The site on this target, an antitoxin SocA-like Panacea domain-containing protein from the TACK group, mixes aromatic side chains with hydroxyls and carboxylates across helices and loops. A binder has to cover the nonpolar surfaces without stranding the polar groups beside them. The binder here was a 112-residue nanobody, numbered sequentially rather than by an antibody scheme. All structures and binding effects were computed, not observed.

Target sequence: MKNVMVRRIFKVFIRRRETVEASDRLRVLASFIRFLEESLNYKFNVNREFEKRFLLQKYVFLARLFGLDMGYRFSLYLYGPYSSELADDYYEVAKKRGLALTPLPNTFEREGFINLVKDKDSTWLEIASSIILVKERYPNLSGEEAYNVLRFSKPWLSKELFDEVYYVLEGKRVIG

Starting nanobody: EVQLVESGGGLVQAGGSLRLSCVASGITFKSYYEAWYRQPPGNERDWVATIRFSGTFYADSVKGRFTVSRDNAKNTLYLQMNSLEPEDTATYYCWDPPNGIWGQGTLVTVSS

The predicted pose of the binder on its target:
């Protein structure tokens, strides 16, 4: 009885954990979108507005730095970091009105995230997230080397604008 | 399926003005940052101007003289070129879809 009961409880716990994790990501994303709407006046409208899709990609990417990592894989694209897995999920969130929200993880440092992204425009967020992704992939790049990498695909990016963003990222200790 | 058609080029005297248009079909300009490039005779393509959600950006050589704008209802990108100089002579291109395909361009010739 004792060993059988322990093994039965353990099997149930493992199956429940796996099921919750698979469905939980979509609910966590929906909860994060709600947080963005309440905290940043973000308007979730991925079906009609490219800018809203753009912003969501950057916000989810940056939230990883503050303890909210939903497991999306990002690549550097023309408009900075992009995840097709995230795109699939936010279209599902848009379809499934009334998703039950789940609490965001207690590891998510909300005030740090807000302090980074509050009052930043889409250009700033693209530059910031691109710097972060490049430095994650090539940790030993200097600021000047990172600028040269980004400027190749972004001819509109001045050194002054890059340095403004880079300085903020260094001060927030989100890059080394 | 995606087409970008530049127009509005021509011969103009130094100090003159032209307005270039780039009409897109098969996509919306809202989906991409929009840019103008130019290729002077015998030279590489150079970036000219970009319009983004948060504002406009210009190469130093055209700043103050050129203005990029967009009409999303018409899927059209514009480049207003004022105070033209002979050094502005080039074929002007708008940004093609992400696969790097350029349109045929529109030739601007500025005579002294």
């Amino acid at each position: 009885m004792k060993n059988v009961m322990v093994r039965r409880i353990f099997k149930v716990f493992i199956r429940r954990r796996e099921t919750v994790e698979a469905s939980d990501r979509l609910r966590v994303l929906a909860s994060f979108i709600r947080f963005l709407e309440e905290s940043l006046n973000y308007k979730f409208n991925v079906n009609r507005e490219f800018e809203k899709r753009f912003l969501l990609q950057k916000y989810v990417f940056l939230a990883r730095l503050f303890g909210l990592d939903m497991g999306y894989r990002f690549s550097l694209y023309l408009y900075g970091p992009y995840s097709s897995e995230l795109a699939d999920d936010y279209y599902e969130v848009a379809k499934k009105r009334g998703l039950a929200l789940t609490p965001l993880p207690n590891t998510f440092e909300r005030e740090g995230f807000i302090n980074l992204v509050k009052d930043k425009d889409s250009t700033w967020l693209e530059i910031a997230s691109s710097i972060i992704l490049v430095k994650e992939r090539y940790p030993n790049l200097s600021g000047e080397e990172a600028y040269n990498v980004l400027r190749f695909s972004k001819p509109w990016l001045s050194k002054e604008l890059f340095d403004e963003v880079y300085y903020v990222l260094e001060g927030k200790r989100v890059i080394g | 399926e995606v087409q970008l058609v530049e127009s509005g080029g021509g011969l103009v005297q130094a100090g003159g003005s032209l307005r270039l248009s780039c009409v897109a079909s098969g996509i919306t300009f809202k989906s991409y940052y929009e840019a103008w490039y130019r290729q002077p005779p015998g030279n590489e393509r150079d970036w000219v101007a970009t319009i983004r959600f948060s504002g406009t950006f210009y190469a130093d050589s055209v700043k103050g003289r050129f203005t990029v704008s967009r009409d999303n209802a018409k899927n059209t990108l514009y480049l207003q070129m004022n105070s033209l100089e002979p050094e502005d002579t080039a074929t002007y291109y708008c940004w093609d879809p992400p696969n790097g395909i350029w349109g045929q361009g529109t030739l601007v010739t500025v005579s002294s």

Each variant was built on, and compared with, the best design so far, called the reference.

## Variant 1

Once S to T at position 31 and F to W at position 57 were introduced, predicted binding became weaker. In CDR1, T31 lost serine's marginal contact with target F50. In CDR2, the larger W57 kept target W156 and reached T123, while binder R52 lost its hydrogen bond to that threonine.

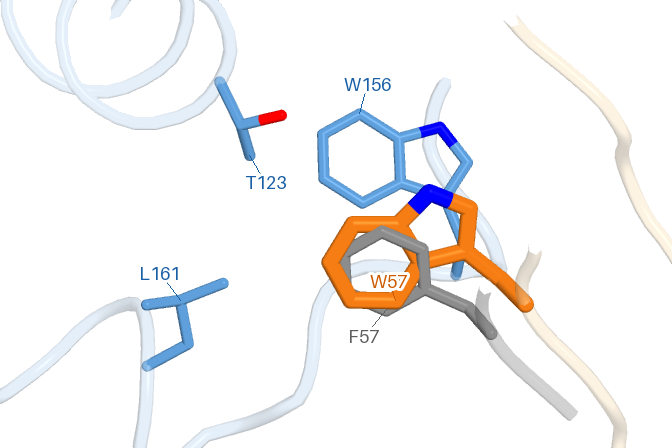
F to W at position 57 near target T123, W156 and L161, with the old side chain gray, the new orange and target residues blue. Each close-up shows one of several predicted models, with close polar atoms joined by dashes; only those that persist from model to model count as bonds in the text.

## Variant 2

S to I at position 31 with S to T at position 54 was expected to weaken the complex. I31 made no lasting contact. In CDR2, S54 had touched target D121 and hydrogen-bonded to T123, whereas the branched T54 lay against S122. Binder T50 also left target W156, and R52 lost its bond to T123.

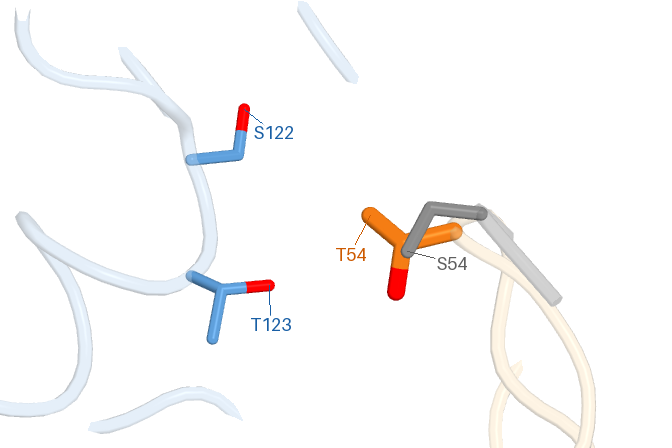
S to T at position 54 near target S122 and T123, with the old binder overlaid on the new pose.

## Variant 3

For Y to M at position 33 with F to Y at position 53, predicted binding was down. M33 gave up tyrosine's contact with target Y79. In CDR2, Y53 hydrogen-bonded to the backbone of target E51 but lost phenylalanine's packing against F50 and S122. Binder P98 gained contact with target F50, evidently without compensating.

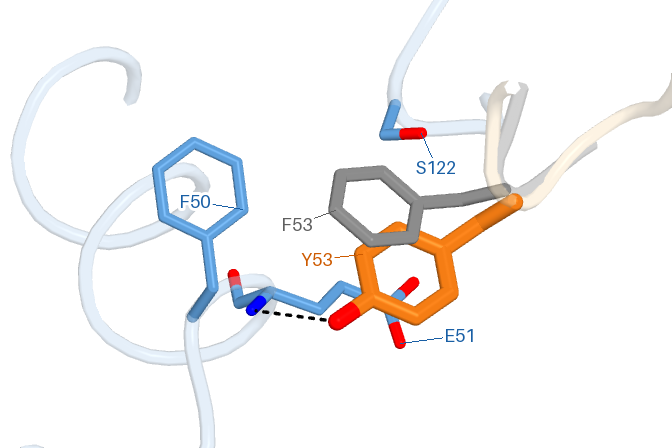
F to Y at position 53 near target F50, E51 and S122.

## Variant 4

With Y to I at position 32, the modelled binder was neither tighter nor weaker. Isoleucine kept target Y79 and added F50, while binder R52 lost its hydrogen bond to T123, possibly offsetting the gain. The reference stayed unchanged.

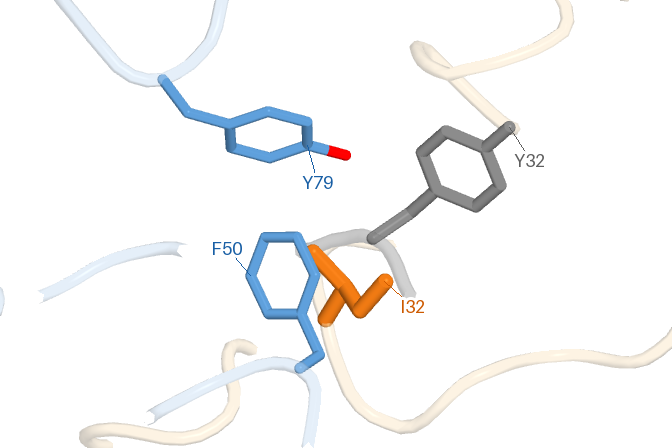
Y to I at position 32 near target F50 and Y79.

## Variant 5

R to H at position 52 with F to R at position 57 was expected to weaken the complex greatly. No reliable binding geometry emerged. Binder R52 had joined target T123, E126 and W156 through a hydrogen bond, a salt bridge and packing, which the shorter, mostly neutral histidine probably could not reproduce. The ring of F57, also against W156, was removed simultaneously.

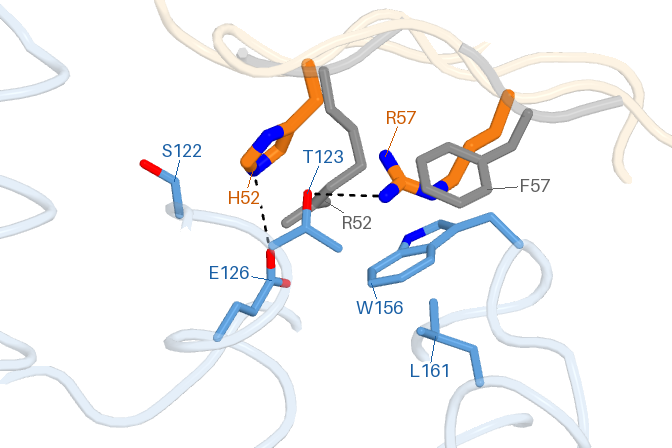
R to H at position 52 and F to R at position 57 near target T123, E126 and W156.

## Variant 6

For R to Y at position 52 with S to I at position 54, predicted binding was sharply down. Again the binder could not be placed with confidence. Tyrosine offered no charge for target E126, and isoleucine no hydroxyl for T123. Both unresolved complexes lacked R52, suggesting its importance, although neither isolated it.

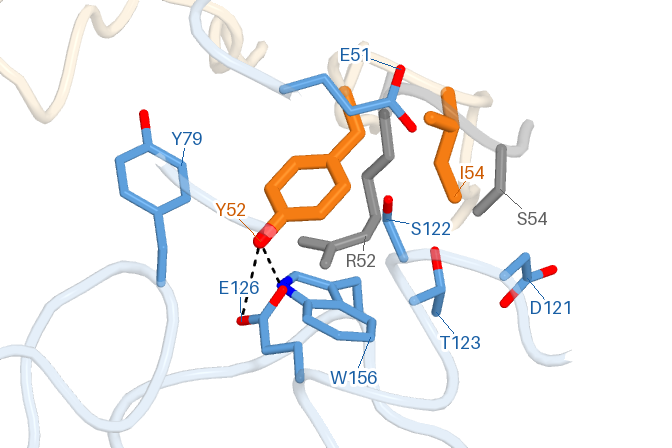
R to Y at position 52 and S to I at position 54 near target D121, T123 and E126.

## Variant 7

Once S to E at position 31 and F to Q at position 53 were introduced, predicted binding became weaker. E31 found no steady partner. Q53 only grazed target E51, so a flexible amide appeared a poor substitute for a ring resting against F50, E51 and S122.

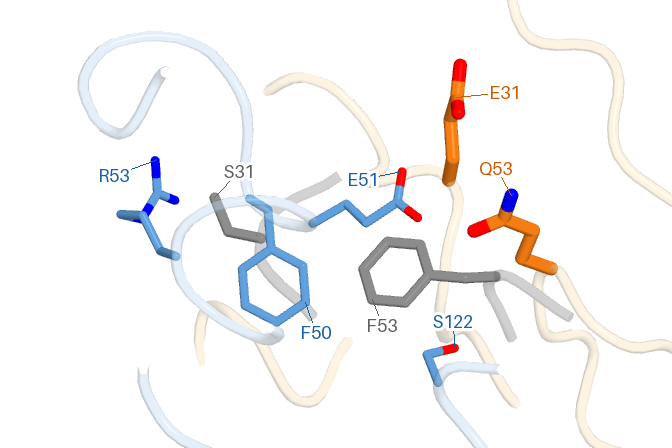
F to Q at position 53 and S to E at position 31 near target F50, E51, R53 and S122.

## Variant 8

S to V at position 31 with Y to E at position 33 was expected to strengthen the complex. V31 made no steady contact, while E33 still lay against target Y79. In CDR3, P98 gained target L78. Binder R52 lost its bond to T123 here too, so that loss alone did not determine outcomes. The contacts did not clearly explain the gain, and both mutations entered the reference.

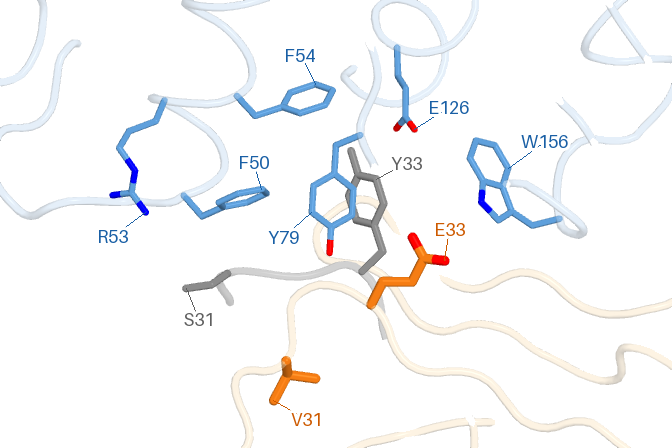
Y to E at position 33 and S to V at position 31 near target F50, F54 and Y79.

## Variant 9

For F to Y at position 53 alone, predicted binding was down. In the new reference, F53 lay against target F50, E51, F54 and Y79. Tyrosine kept the aromatic neighbors, traded E51 for S122 and hydrogen-bonded to E126. That bond may not have repaid the cost of taking the hydroxyl out of water.

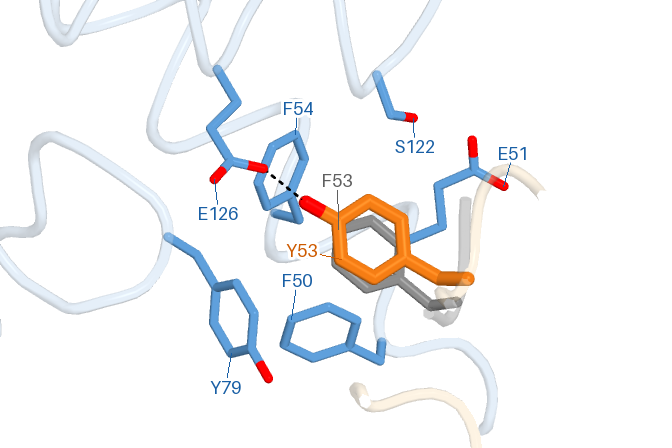
F to Y at position 53 near target F50, F54, Y79 and E126.

## Variant 10

With P to L at position 98, modelled binding was essentially unchanged. Proline had packed against target L78, which leucine only brushed, so the longer side chain brought no new partner. It was not retained here.

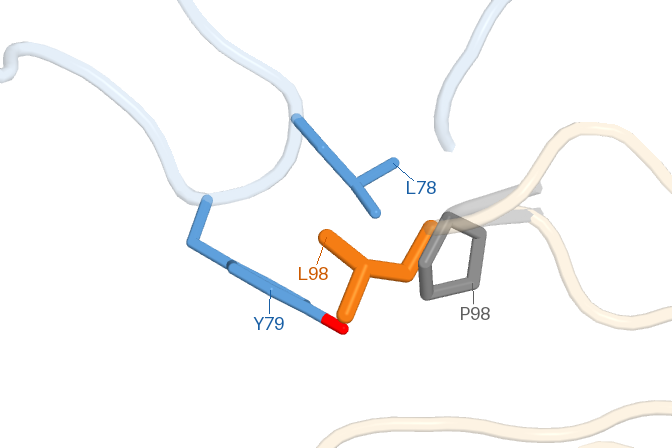
P to L at position 98 near target L78 and Y79.

## Variant 11

F to R at position 57 alone was expected to weaken the complex. Arginine still contacted target W156, so the list of partners did not explain the decline. A flat, nonpolar ring may have suited the tryptophan better than a flexible, charged chain.

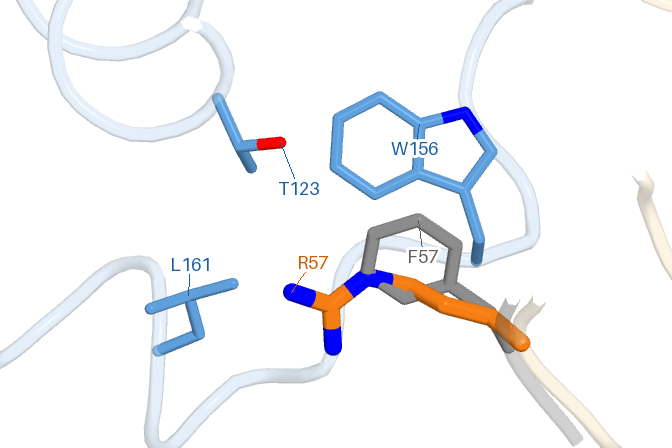
F to R at position 57 near target T123, W156 and L161.

## Variant 12

For G to R at position 55 with P to L at position 98, predicted binding was up. Where glycine had no steady partner, R55 in CDR2 formed a salt bridge with target D121 and lay against T123. The binder shifted, with position 98 moving from target L78 to Y79, F57 gaining L161, and R52 replacing S54 as hydrogen-bond partner of T123. Since L98 alone had been neutral, R55 probably drove the gain, possibly with its help. Both were carried forward.

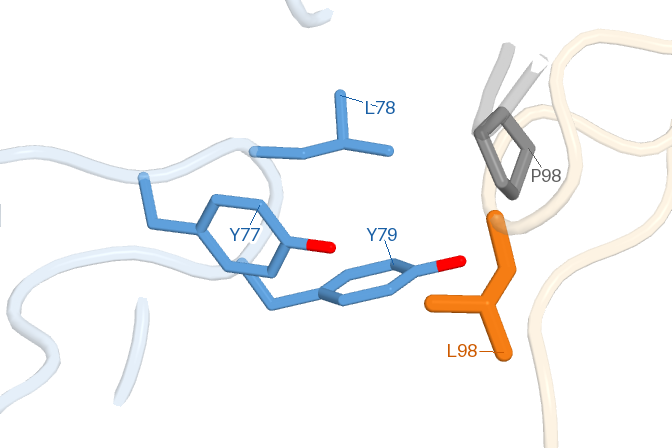
P to L at position 98 near target Y77, L78 and Y79.

## Variant 13

Once F to Y at position 57 was introduced, predicted binding became much weaker. The ring kept target W156 but lost L161. A single added hydroxyl was apparently ill-suited to this nonpolar patch.

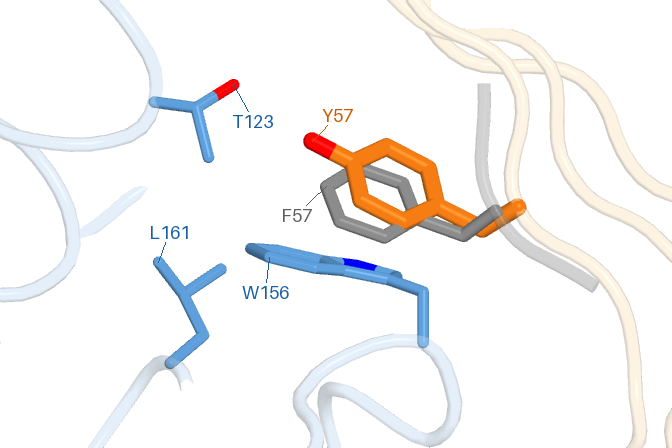
F to Y at position 57 near target T123, W156 and L161.

## Variant 14

Y to I at position 32, on the current reference, was expected to strengthen the complex. Y32 had contacted only target F50, whereas I32 reached both F50 and Y79, although binder F53 left F50. The compact hydrocarbon, neutral in variant 4, seemingly fitted better after the binder had shifted. It joined the reference.

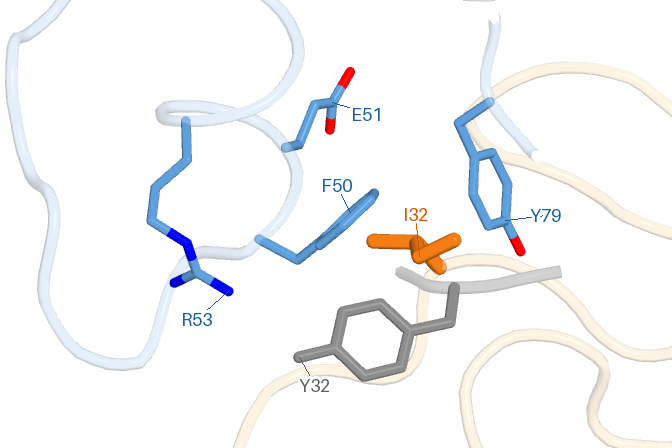
Y to I at position 32 near target F50 and Y79.

## Variant 15

For the reversion of E to Y at position 33, predicted binding was down. E33 had packed against and hydrogen-bonded to target Y79, while Y33 made no steady contact. Binder E34 took up that bond and R52 touched Y79, but R52 also lost its bond to T123 and approached the like-charged target K154. This supported a contribution from glutamate in variant 8.

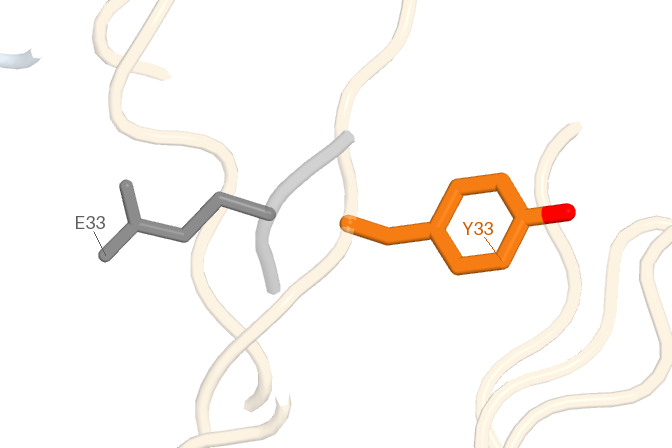
E to Y at position 33, with the old binder overlaid on the new pose and no target residue close enough to draw.

## Variant 16

With F to L at position 29 and F to Y at position 57, the modelled binder became much weaker. In CDR1, L29 lost the ring's contact with target R48, and Y57 again lost L161. Y57 alone had already been very costly, leaving the effect of L29 unresolved.

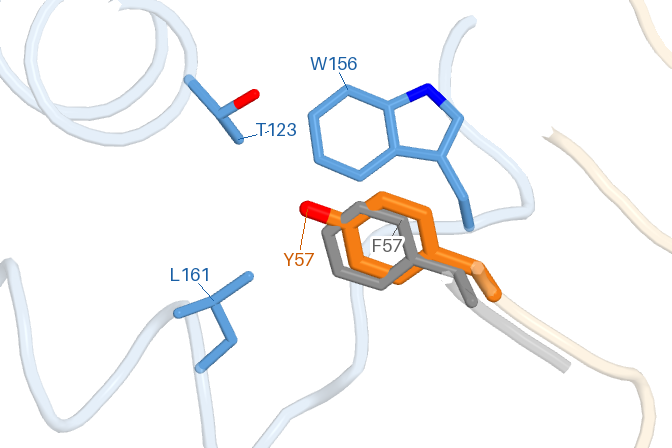
F to Y at position 57 near target T123, W156 and L161.

## Variant 17

F to D at position 53 with F to W at position 57 was expected to weaken the complex greatly. D53 hydrogen-bonded to target S122 but abandoned E51 and F54, and its charge probably sat poorly near the target's carboxylates. W57 kept target W156 but exchanged L161 for T123.

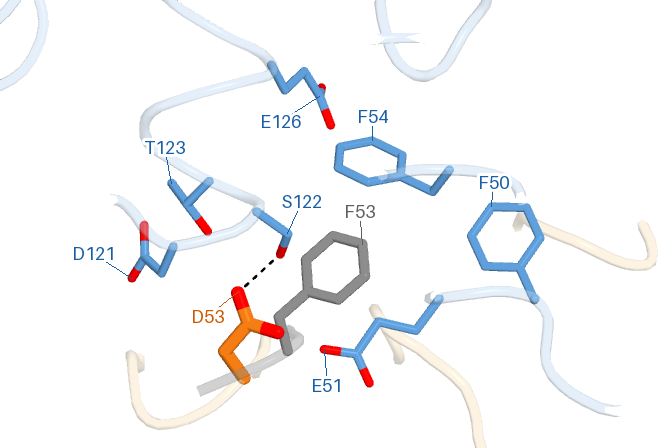
F to D at position 53 near target E51, F54, S122 and E126.

## Variant 18

For R to V at position 55 with L to F at position 98, predicted binding was sharply down. V55 lost both the salt bridge to target D121 and the contact with T123. F98 kept target Y79 but lost F50, which leucine had also reached in this reference. Either loss could have contributed.

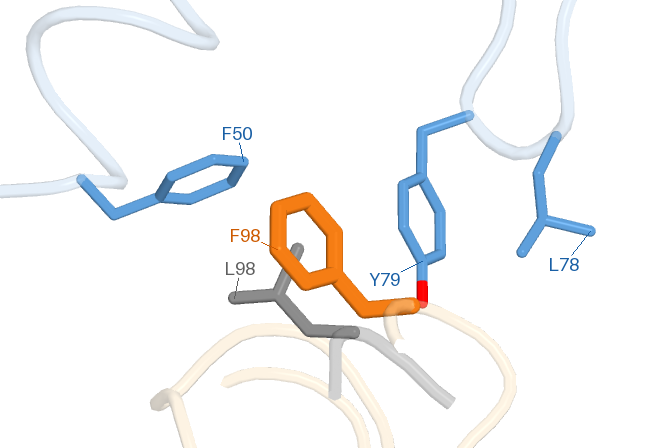
L to F at position 98 near target F50, L78 and Y79.

## Final design and site preferences

The best design was variant 14, carrying V31, I32, E33, R55 and L98. Its predicted binding was far stronger than that of the starting nanobody, and its interface was modelled with confidence.

Final nanobody: EVQLVESGGGLVQAGGSLRLSCVASGITFKVIEEAWYRQPPGNERDWVATIRFSRTFYADSVKGRFTVSRDNAKNTLYLQMNSLEPEDTATYYCWDPLNGIWGQGTLVTVSS

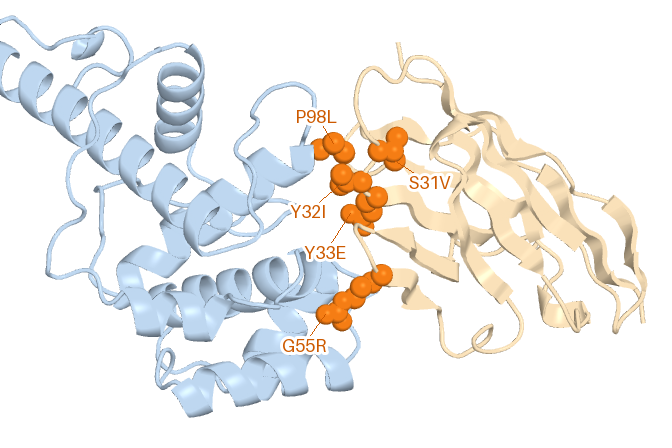
The final complex, with the target pale blue, the binder pale orange and side chains differing from the start as orange spheres.

The predictions favored arginines at binder positions 52 and 55, pairing with target E126 and D121 on either side of T123. They favored phenylalanine at 53, against target E51, F54 and S122, and at 57, against W156 and L161. Binder W47 and T50, never varied, also covered target W156, while F29 rested against R48.

Target F50 and Y79 were best served by aliphatic side chains at binder positions 32 and 98, with glutamate at 33 hydrogen-bonding to Y79. These preferences depended on the surrounding design, and position 31 made no steady contact. The predictions argued against removing either arginine, and against hydroxyls, charges or extra bulk at positions 53 and 57, even where these offered a new hydrogen bond or contact.